Designing a nanobody against 5-hydroxyisourate hydrolase

The site considered here on 5-hydroxyisourate hydrolase, an enzyme from Pseudomonadota, poses a problem of mixed chemistry. Its strands and loops place leucine, valine and proline among histidines, hydroxyl groups, basic side chains and exposed backbone. A binder has to cover the nonpolar surface while compensating the polar groups for the water it displaces.

The target sequence is: MGSHTGRLTTHVLDTAHGKPGRGIAVHLYRQQADGRTLICSRLTNADGRCDQPLLEADAMENGTYELDFDIGSYFAALGTDLPEPAFLNIVTLRFAIADANAHYHVPLVCTPWSYSTYRGS

The starting nanobody sequence is: QVQLQESGGGLVQAGGSLRLSCAASGNVSSFLLYGWYRQAPGKEREFVAGIFGGNTRYADSVKGRFTISRDNAKNTVYLQMNSLKPEDTAVYYCAALHIATEQFYWGQGTQVTVSS

A model of the two together, with the target as the first chain:
Amino acid sequence: MGSHTGRLTTHVLDTAHGKPGRGIAVHLYRQQADGRTLICSRLTNADGRCDQPLLEADAMENGTYELDFDIGSYFAALGTDLPEPAFLNIVTLRFAIADANAHYHVPLVCTPWSYSTYRGS
Amino acid sequence: QVQLQESGGGLVQAGGSLRLSCAASGNVSSFLLYGWYRQAPGKEREFVAGIFGGNTRYADSVKGRFTISRDNAKNTVYLQMNSLKPEDTAVYYCAALHIATEQFYWGQGTQVTVSS
Repeated sequence: MGSHTGRLTTHVLDTAHGKPGRGIAVHLYRQQADGRTLICSRLTNADGRCDQPLLEADAMENGTYELDFDIGSYFAALGTDLPEPAFLNIVTLRFAIADANAHYHVPLVCTPWSYSTYRGS
Repeated sequence: QVQLQESGGGLVQAGGSLRLSCAASGNVSSFLLYGWYRQAPGKEREFVAGIFGGNTRYADSVKGRFTISRDNAKNTVYLQMNSLKPEDTAVYYCAALHIATEQFYWGQGTQVTVSS
């Protein structure tokens, strides 16, 4: 059980406003047989990124994870006219790490009506 | 480098039509031309129309009058603007997202002026 060289990072991109998603609550979970366990919580910075990797060194482990993004509160705070309840509120991305020494970058491209993700660089 | 160039703006009478184009040139790999925004004097830039996951979305104020389309072979996105109103007067900007660097790119804008 030594340090791994891989990292887990994210980046929120608000394509409705054409800017990084600043101030978005992000929660990382480890998926396990009986549910999921919270690993960390972050707030995205001015660039739409987290100041620290979500996982690094000892914390990088192979497994299945979920990222929750509270984009509903974000768009509401910007004064977006959203229905009640909003179509999207918490967006959950489930993904796996198969190589704890690899970089995993999991961005979220979002609007109030759509989102996408991909394995970035 | 990538350059986004809007064209097709101008002066038009209310009720008229214009077609805006935005062409991307240079190293266009990993660029997603997704939409149009506008900014009227003294106002914040606002979303007009976009293509997200293959679906078109429009601001309520332009729905039914404006149509966005994209020609991937030409790296060009279009905005067909019909039944123009004085309230549509603004500088129109196209937007792209560079997927690899995760950065937004904007054109220089094209002026649309709708006279009553």

All structures and binding effects described here are computed by a model rather than measured. Residues are numbered sequentially along each chain, not by an antibody scheme, and every mutation is in the binder.

The starting design engages the target mainly through CDR3. Its Leu97 lies against target Leu13 and Val109, Ile99 meets target Tyr118, Glu102 hydrogen-bonds to target His11 and His105, and Phe104 covers target Leu13, Thr15, Gly18 and Lys19. Framework residues Tyr37 and Trp106 also touch target Gly18, while Arg57 in CDR2 rests on target Trp113.

1. Mutating tyrosine 34 to arginine and glutamate 102 to leucine gives a poorer predicted binder than the starting design, which is retained. Position 34, in CDR1, has no stable contact in either form. Leu102 still touches target His11, Leu13 and Pro107, but its hydrocarbon side chain cannot hydrogen-bond to the histidines, a plausible cause of the decline.

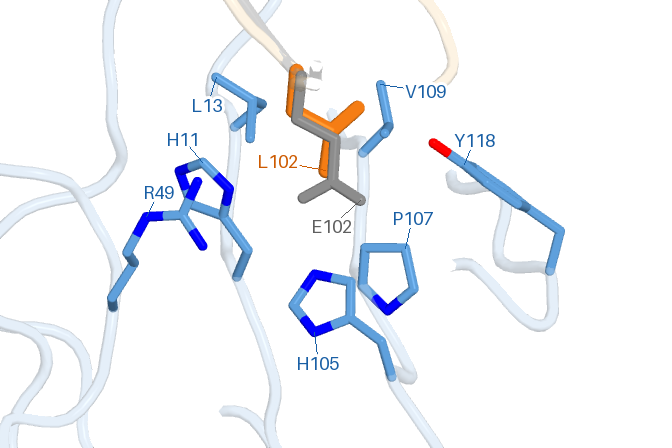
Glutamate 102 to leucine, with the old side chain in gray, the new in orange, and target residues including His11, Leu13 and His105 in blue. Here and below, any dashes link polar atoms that lie close in one sampled model; a bond that most other predictions lack is treated as absent in the text.

2. With tyrosine 34 to lysine and arginine 57 to glutamate, the nanobody outperforms the starting design in silico, and both mutations are carried forward. Neither new residue makes a persistent contact, and the binder loses those of Arg57 with target Trp113 and Leu97 with target Val109. The contacts do not explain the gain.

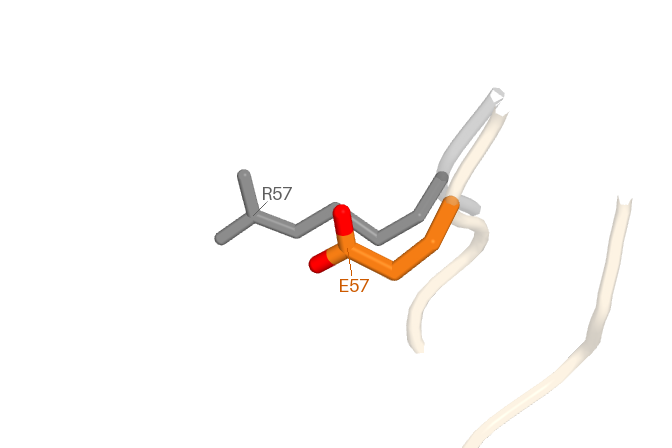
Arginine 57 to glutamate, with the old binder superimposed on the new pose and no target residue near enough to be drawn.

3. Changing leucine 32 to isoleucine and phenylalanine 104 to tyrosine is predicted to be very harmful, and the pair is dropped. Beforehand, Leu32 in CDR1 touches target Val109 and Phe104 covers the patch around target Leu13. The variant cannot be placed reliably on the target, so its contacts offer no explanation.

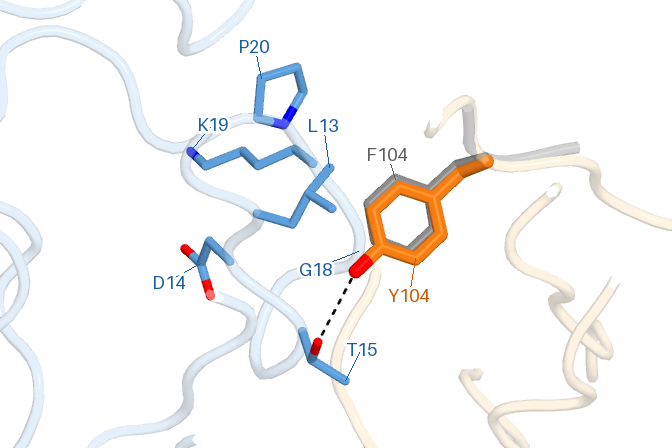
Phenylalanine 104 to tyrosine, with target Leu13, Thr15, Gly18 and Lys19.

4. The combination of leucine 33 to isoleucine and isoleucine 99 to valine underperforms in silico and is not kept. In CDR1, Ile33 settles against target Thr15 and Val109, whereas leucine only grazes Thr15, and Val99 stays on target Tyr118. Binder Tyr37 loses target His17, but other contacts appear, leaving no clear structural cause.

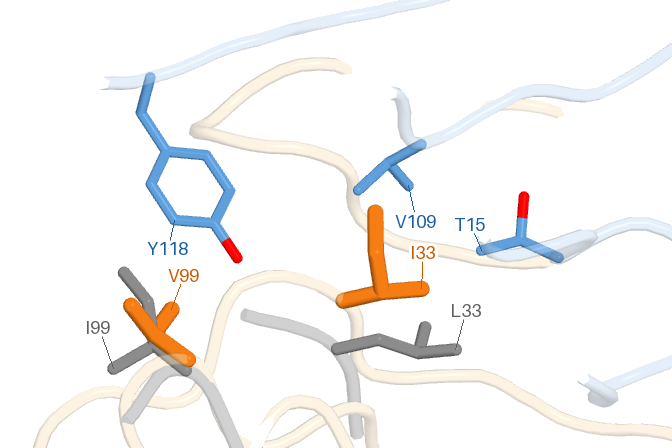
Leucine 33 to isoleucine and isoleucine 99 to valine, with target Thr15, Val109 and Tyr118.

5. Mutating leucine 33 to tryptophan and isoleucine 99 to arginine yields a better predicted binder, which becomes the best design so far. Trp33 makes fuller contact with target Thr15, and Arg99 lies against target Tyr118. Binder Phe52, in CDR2, moves from target Thr15 to Val109 and Ser116, while binder Tyr37 gains a hydrogen bond to the backbone of target Gly18. The larger side chains may help seat their neighbours, though neither can be credited alone.

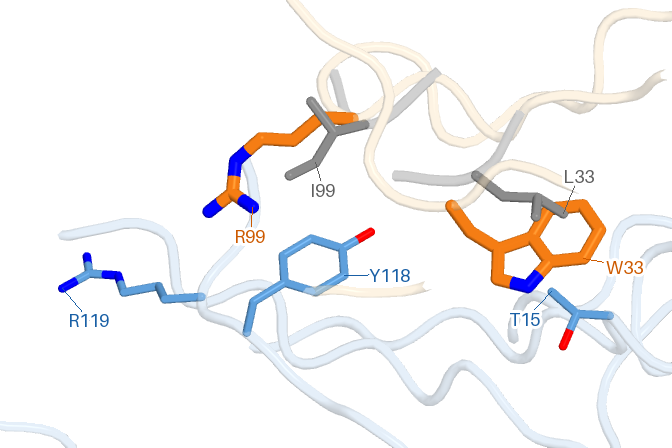
Isoleucine 99 to arginine and leucine 33 to tryptophan, with target Thr15, Tyr118 and Arg119.

6. A variant carrying phenylalanine 52 to valine and phenylalanine 104 to glutamine is predicted to bind far more weakly and is discarded. Val52 loses target Val109 and scarcely reaches Ser116, while Gln104 retains only target Gly18 from its former patch. Both mutations remove a broad aromatic face, probably leaving nonpolar target surface uncovered.

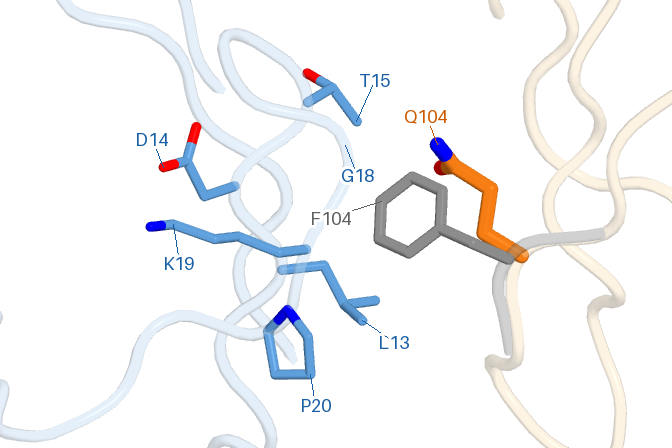
Phenylalanine 104 to glutamine, with target Leu13, Thr15, Gly18 and Lys19.

7. The step of leucine 32 to valine and glycine 54 to threonine is predicted to be helpful, and both mutations are adopted. Val32 touches target Tyr118, as Leu32 does by this stage, and position 54 in CDR2 has no lasting contact before or after. Any benefit may be indirect, perhaps through loop shape, since these contacts do not account for it.

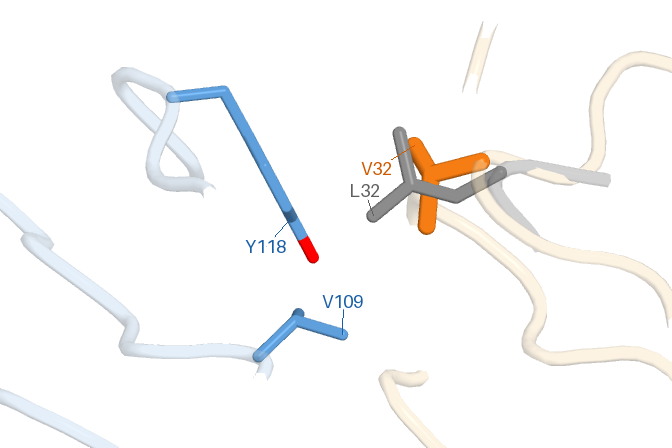
Leucine 32 to valine, with target Val109 and Tyr118.

8. Changing tryptophan 33 to arginine and arginine 99 to leucine produces a much poorer predicted binder, so the step 7 design stands. Arg33 keeps target Thr15, reaches Val109 and hydrogen-bonds to Ser116, but binder Phe52 loses those same Val109 and Ser116 contacts, suggesting competition for the surface. Leu99 holds target Tyr118, adding a hydrogen bond from its own backbone, but lacks arginine's bond to the backbone of target Arg119.

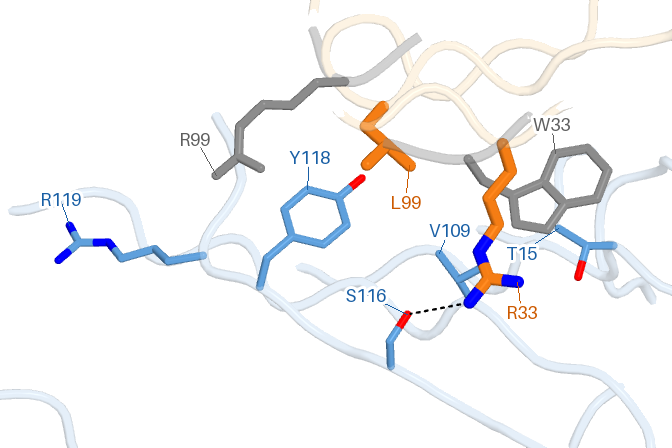
Arginine 99 to leucine and tryptophan 33 to arginine, with target Thr15, Val109, Ser116, Tyr118 and Arg119.

9. With glutamate 57 to threonine and arginine 99 to leucine, the design underperforms in silico and is set aside. In the best design so far, Glu57 has come to hydrogen-bond with target Thr111 and Ser114, whereas the shorter threonine only brushes Ser114. Leu99 again lacks the bond to target Arg119. Either polar loss could contribute.

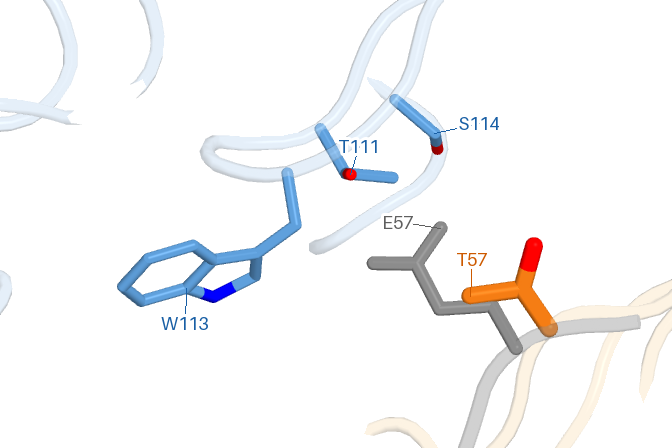
Glutamate 57 to threonine, with target Thr111, Trp113 and Ser114.

10. Mutating glutamate 57 to arginine and phenylalanine 104 to tyrosine is predicted to be strongly harmful, and neither change is kept. Arg57 skims target Trp113 and Ser114 without replacing the carboxylate's hydrogen bonds. Tyr104 gains a bond to the backbone of target Asp14 but loses target Leu13. The new polar contact apparently cannot offset what the pair gives up.

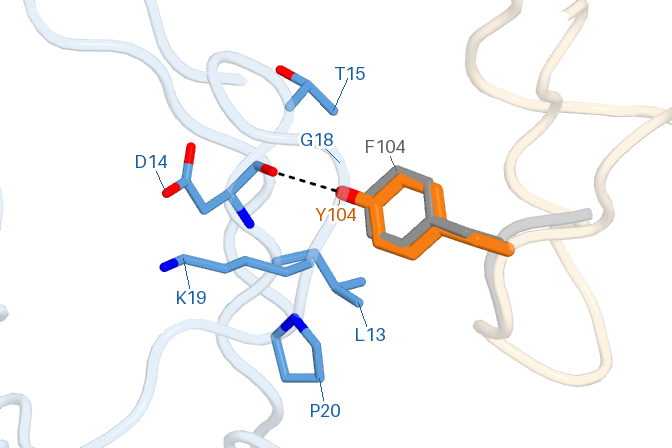
Phenylalanine 104 to tyrosine, with target Leu13, Asp14, Thr15, Gly18 and Lys19.

11. After glutamate 57 to aspartate and arginine 99 to methionine, the nanobody is predicted to bind more weakly, and the step 7 design remains. Asp57 preserves the charge and the bond to target Ser114 but loses Thr111, suggesting that reach matters. Met99 makes only glancing contact with target Tyr118 and no bond to Arg119.

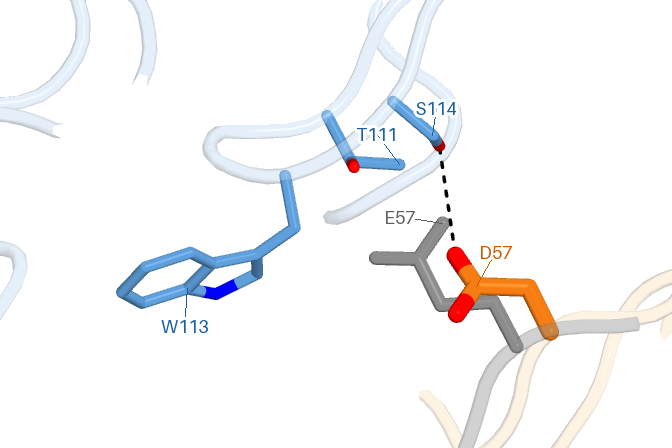
Glutamate 57 to aspartate, with target Thr111, Trp113 and Ser114.

12. The pairing of arginine 99 to serine and glutamate 102 to glutamine greatly underperforms in silico and is rejected. Ser99 stays on target Tyr118 but loses the bond to Arg119. Gln102 still hydrogen-bonds to target His11 and His105, yet gives up Leu13, Pro107 and the bond that Glu102 by now makes to Tyr118. Bonding to the histidines thus seems insufficient by itself.

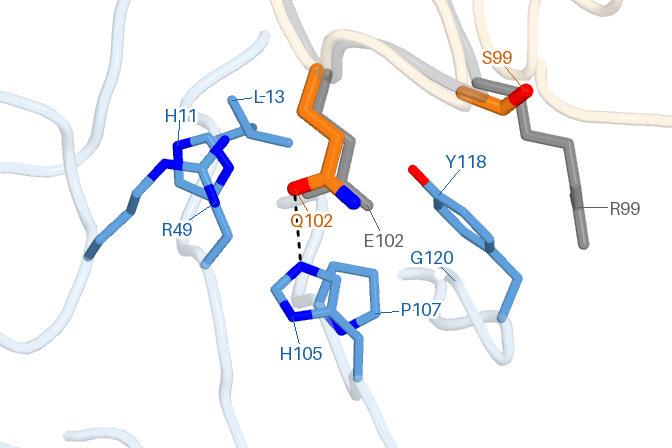
Glutamate 102 to glutamine and arginine 99 to serine, with target His11, Leu13, His105, Pro107 and Tyr118.

13. Changing phenylalanine 52 to arginine and glutamate 102 to glutamine gives a far poorer predicted binder, which is dropped. Arg52 leaves target Val109 and hardly meets Ser116 and Tyr118, all of which the phenyl ring covers. Gln102 shows the same losses as before. A charged side chain may suit the first position poorly, and a neutral amide the second.

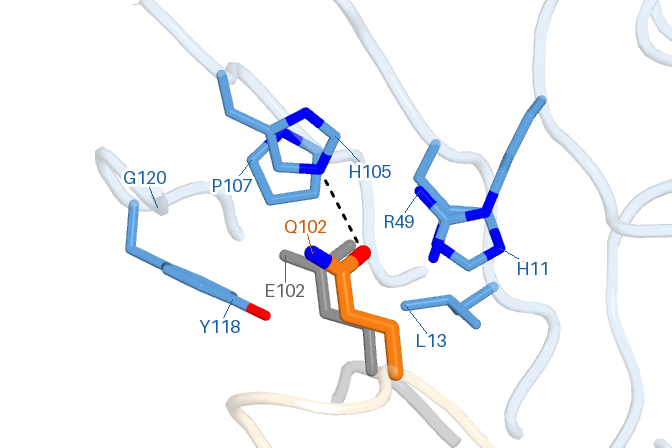
Glutamate 102 to glutamine, with target His11, Arg49, His105 and Tyr118.

14. Together, valine 28 to leucine and glutamate 102 to histidine are predicted to be very harmful and are not retained. Position 28, in CDR1, makes no consistent contact either way. His102 rests against target His105 with none of glutamate's hydrogen bonds, and binder Tyr37, Leu97 and Arg99 also lose contacts. The ring probably fits poorly where a flexible carboxylate can accept bonds from several directions.

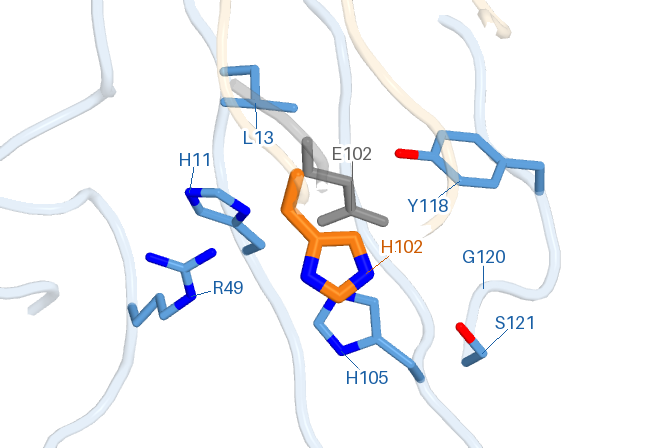
Glutamate 102 to histidine, with target His11, His105 and Tyr118.

15. With phenylalanine 52 to valine and phenylalanine 104 to aspartate, the design is predicted to bind much more weakly and is discarded. No dependable model of the complex emerges. Removing the rings from target Val109 and Leu13, while introducing charge near nonpolar surface, is a possible cause that the contacts cannot confirm.

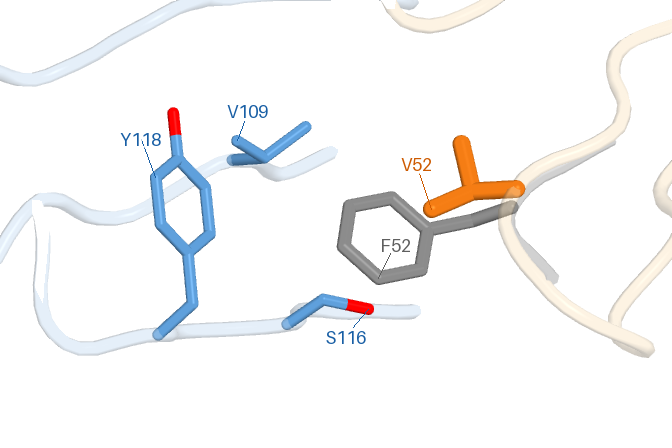
Phenylalanine 52 to valine, with the variant superimposed on the earlier design's pose beside target Val109, Ser116 and Tyr118.

16. The variant with phenylalanine 52 to tyrosine and phenylalanine 104 to alanine severely underperforms in silico and is not kept. Its placement on the target is too uncertain to assign contacts. Alanine is presumably too small to span target Leu13, Thr15, Gly18 and Lys19, although the added hydroxyl at position 52 may also matter.

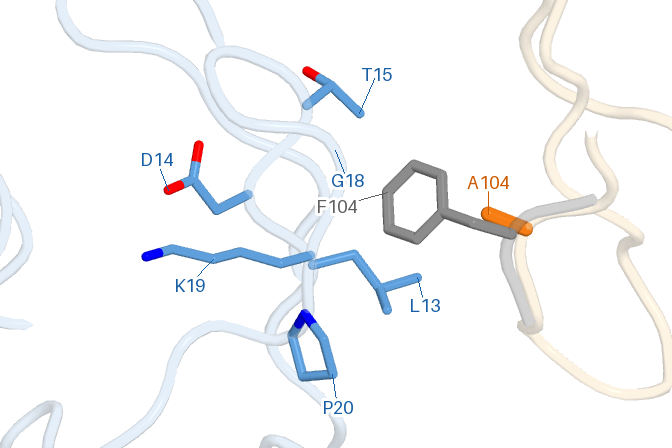
Phenylalanine 104 to alanine, with target Leu13, Thr15, Gly18 and Lys19.

The best design overall is that of step 7, a far better predicted binder than the start, with a confidently modelled interface. Its new residues are Val32, Trp33, Lys34, Thr54, Glu57 and Arg99.

Its sequence is: QVQLQESGGGLVQAGGSLRLSCAASGNVSSFVWKGWYRQAPGKEREFVAGIFGTNTEYADSVKGRFTISRDNAKNTVYLQMNSLKPEDTAVYYCAALHRATEQFYWGQGTQVTVSS

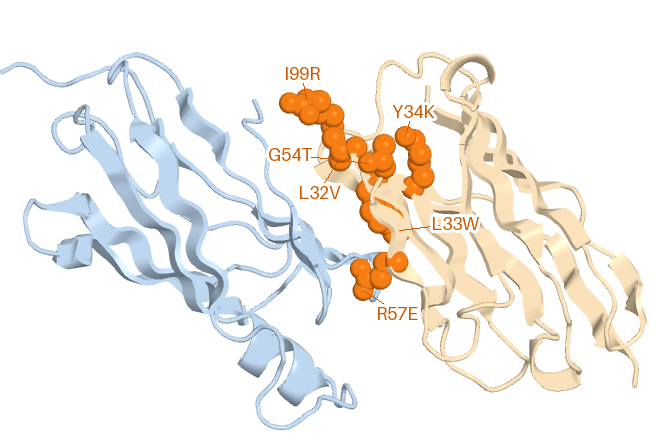
The final complex, with the target in pale blue, the binder in pale orange and the side chains that differ from the start as orange spheres.

Because the mutations come in pairs, preferences at single positions remain inferences. The predictions favor phenylalanine at binder position 104, over target Leu13, Thr15, Gly18 and Lys19, and at 52, over target Val109, Ser116 and Tyr118. They favor the charge and reach of glutamate at 102, facing target His11, His105 and Tyr118, and at 57, facing target Thr111 and Ser114. Arginine suits 99, where it can both lie on target Tyr118 and bond to the backbone of Arg119, and tryptophan suits 33, against target Thr15. Binder Tyr37 adds hydrogen bonds to the target backbone, with supporting packing from binder Val32, Phe47, Leu97 and Trp106.

The predictions disfavor shrinking either phenylalanine or making it more polar, removing the charge of either glutamate, shortening Glu57 and replacing Arg99 with a neutral residue. Even conservative exchanges at these positions appear only in poorer predicted binders.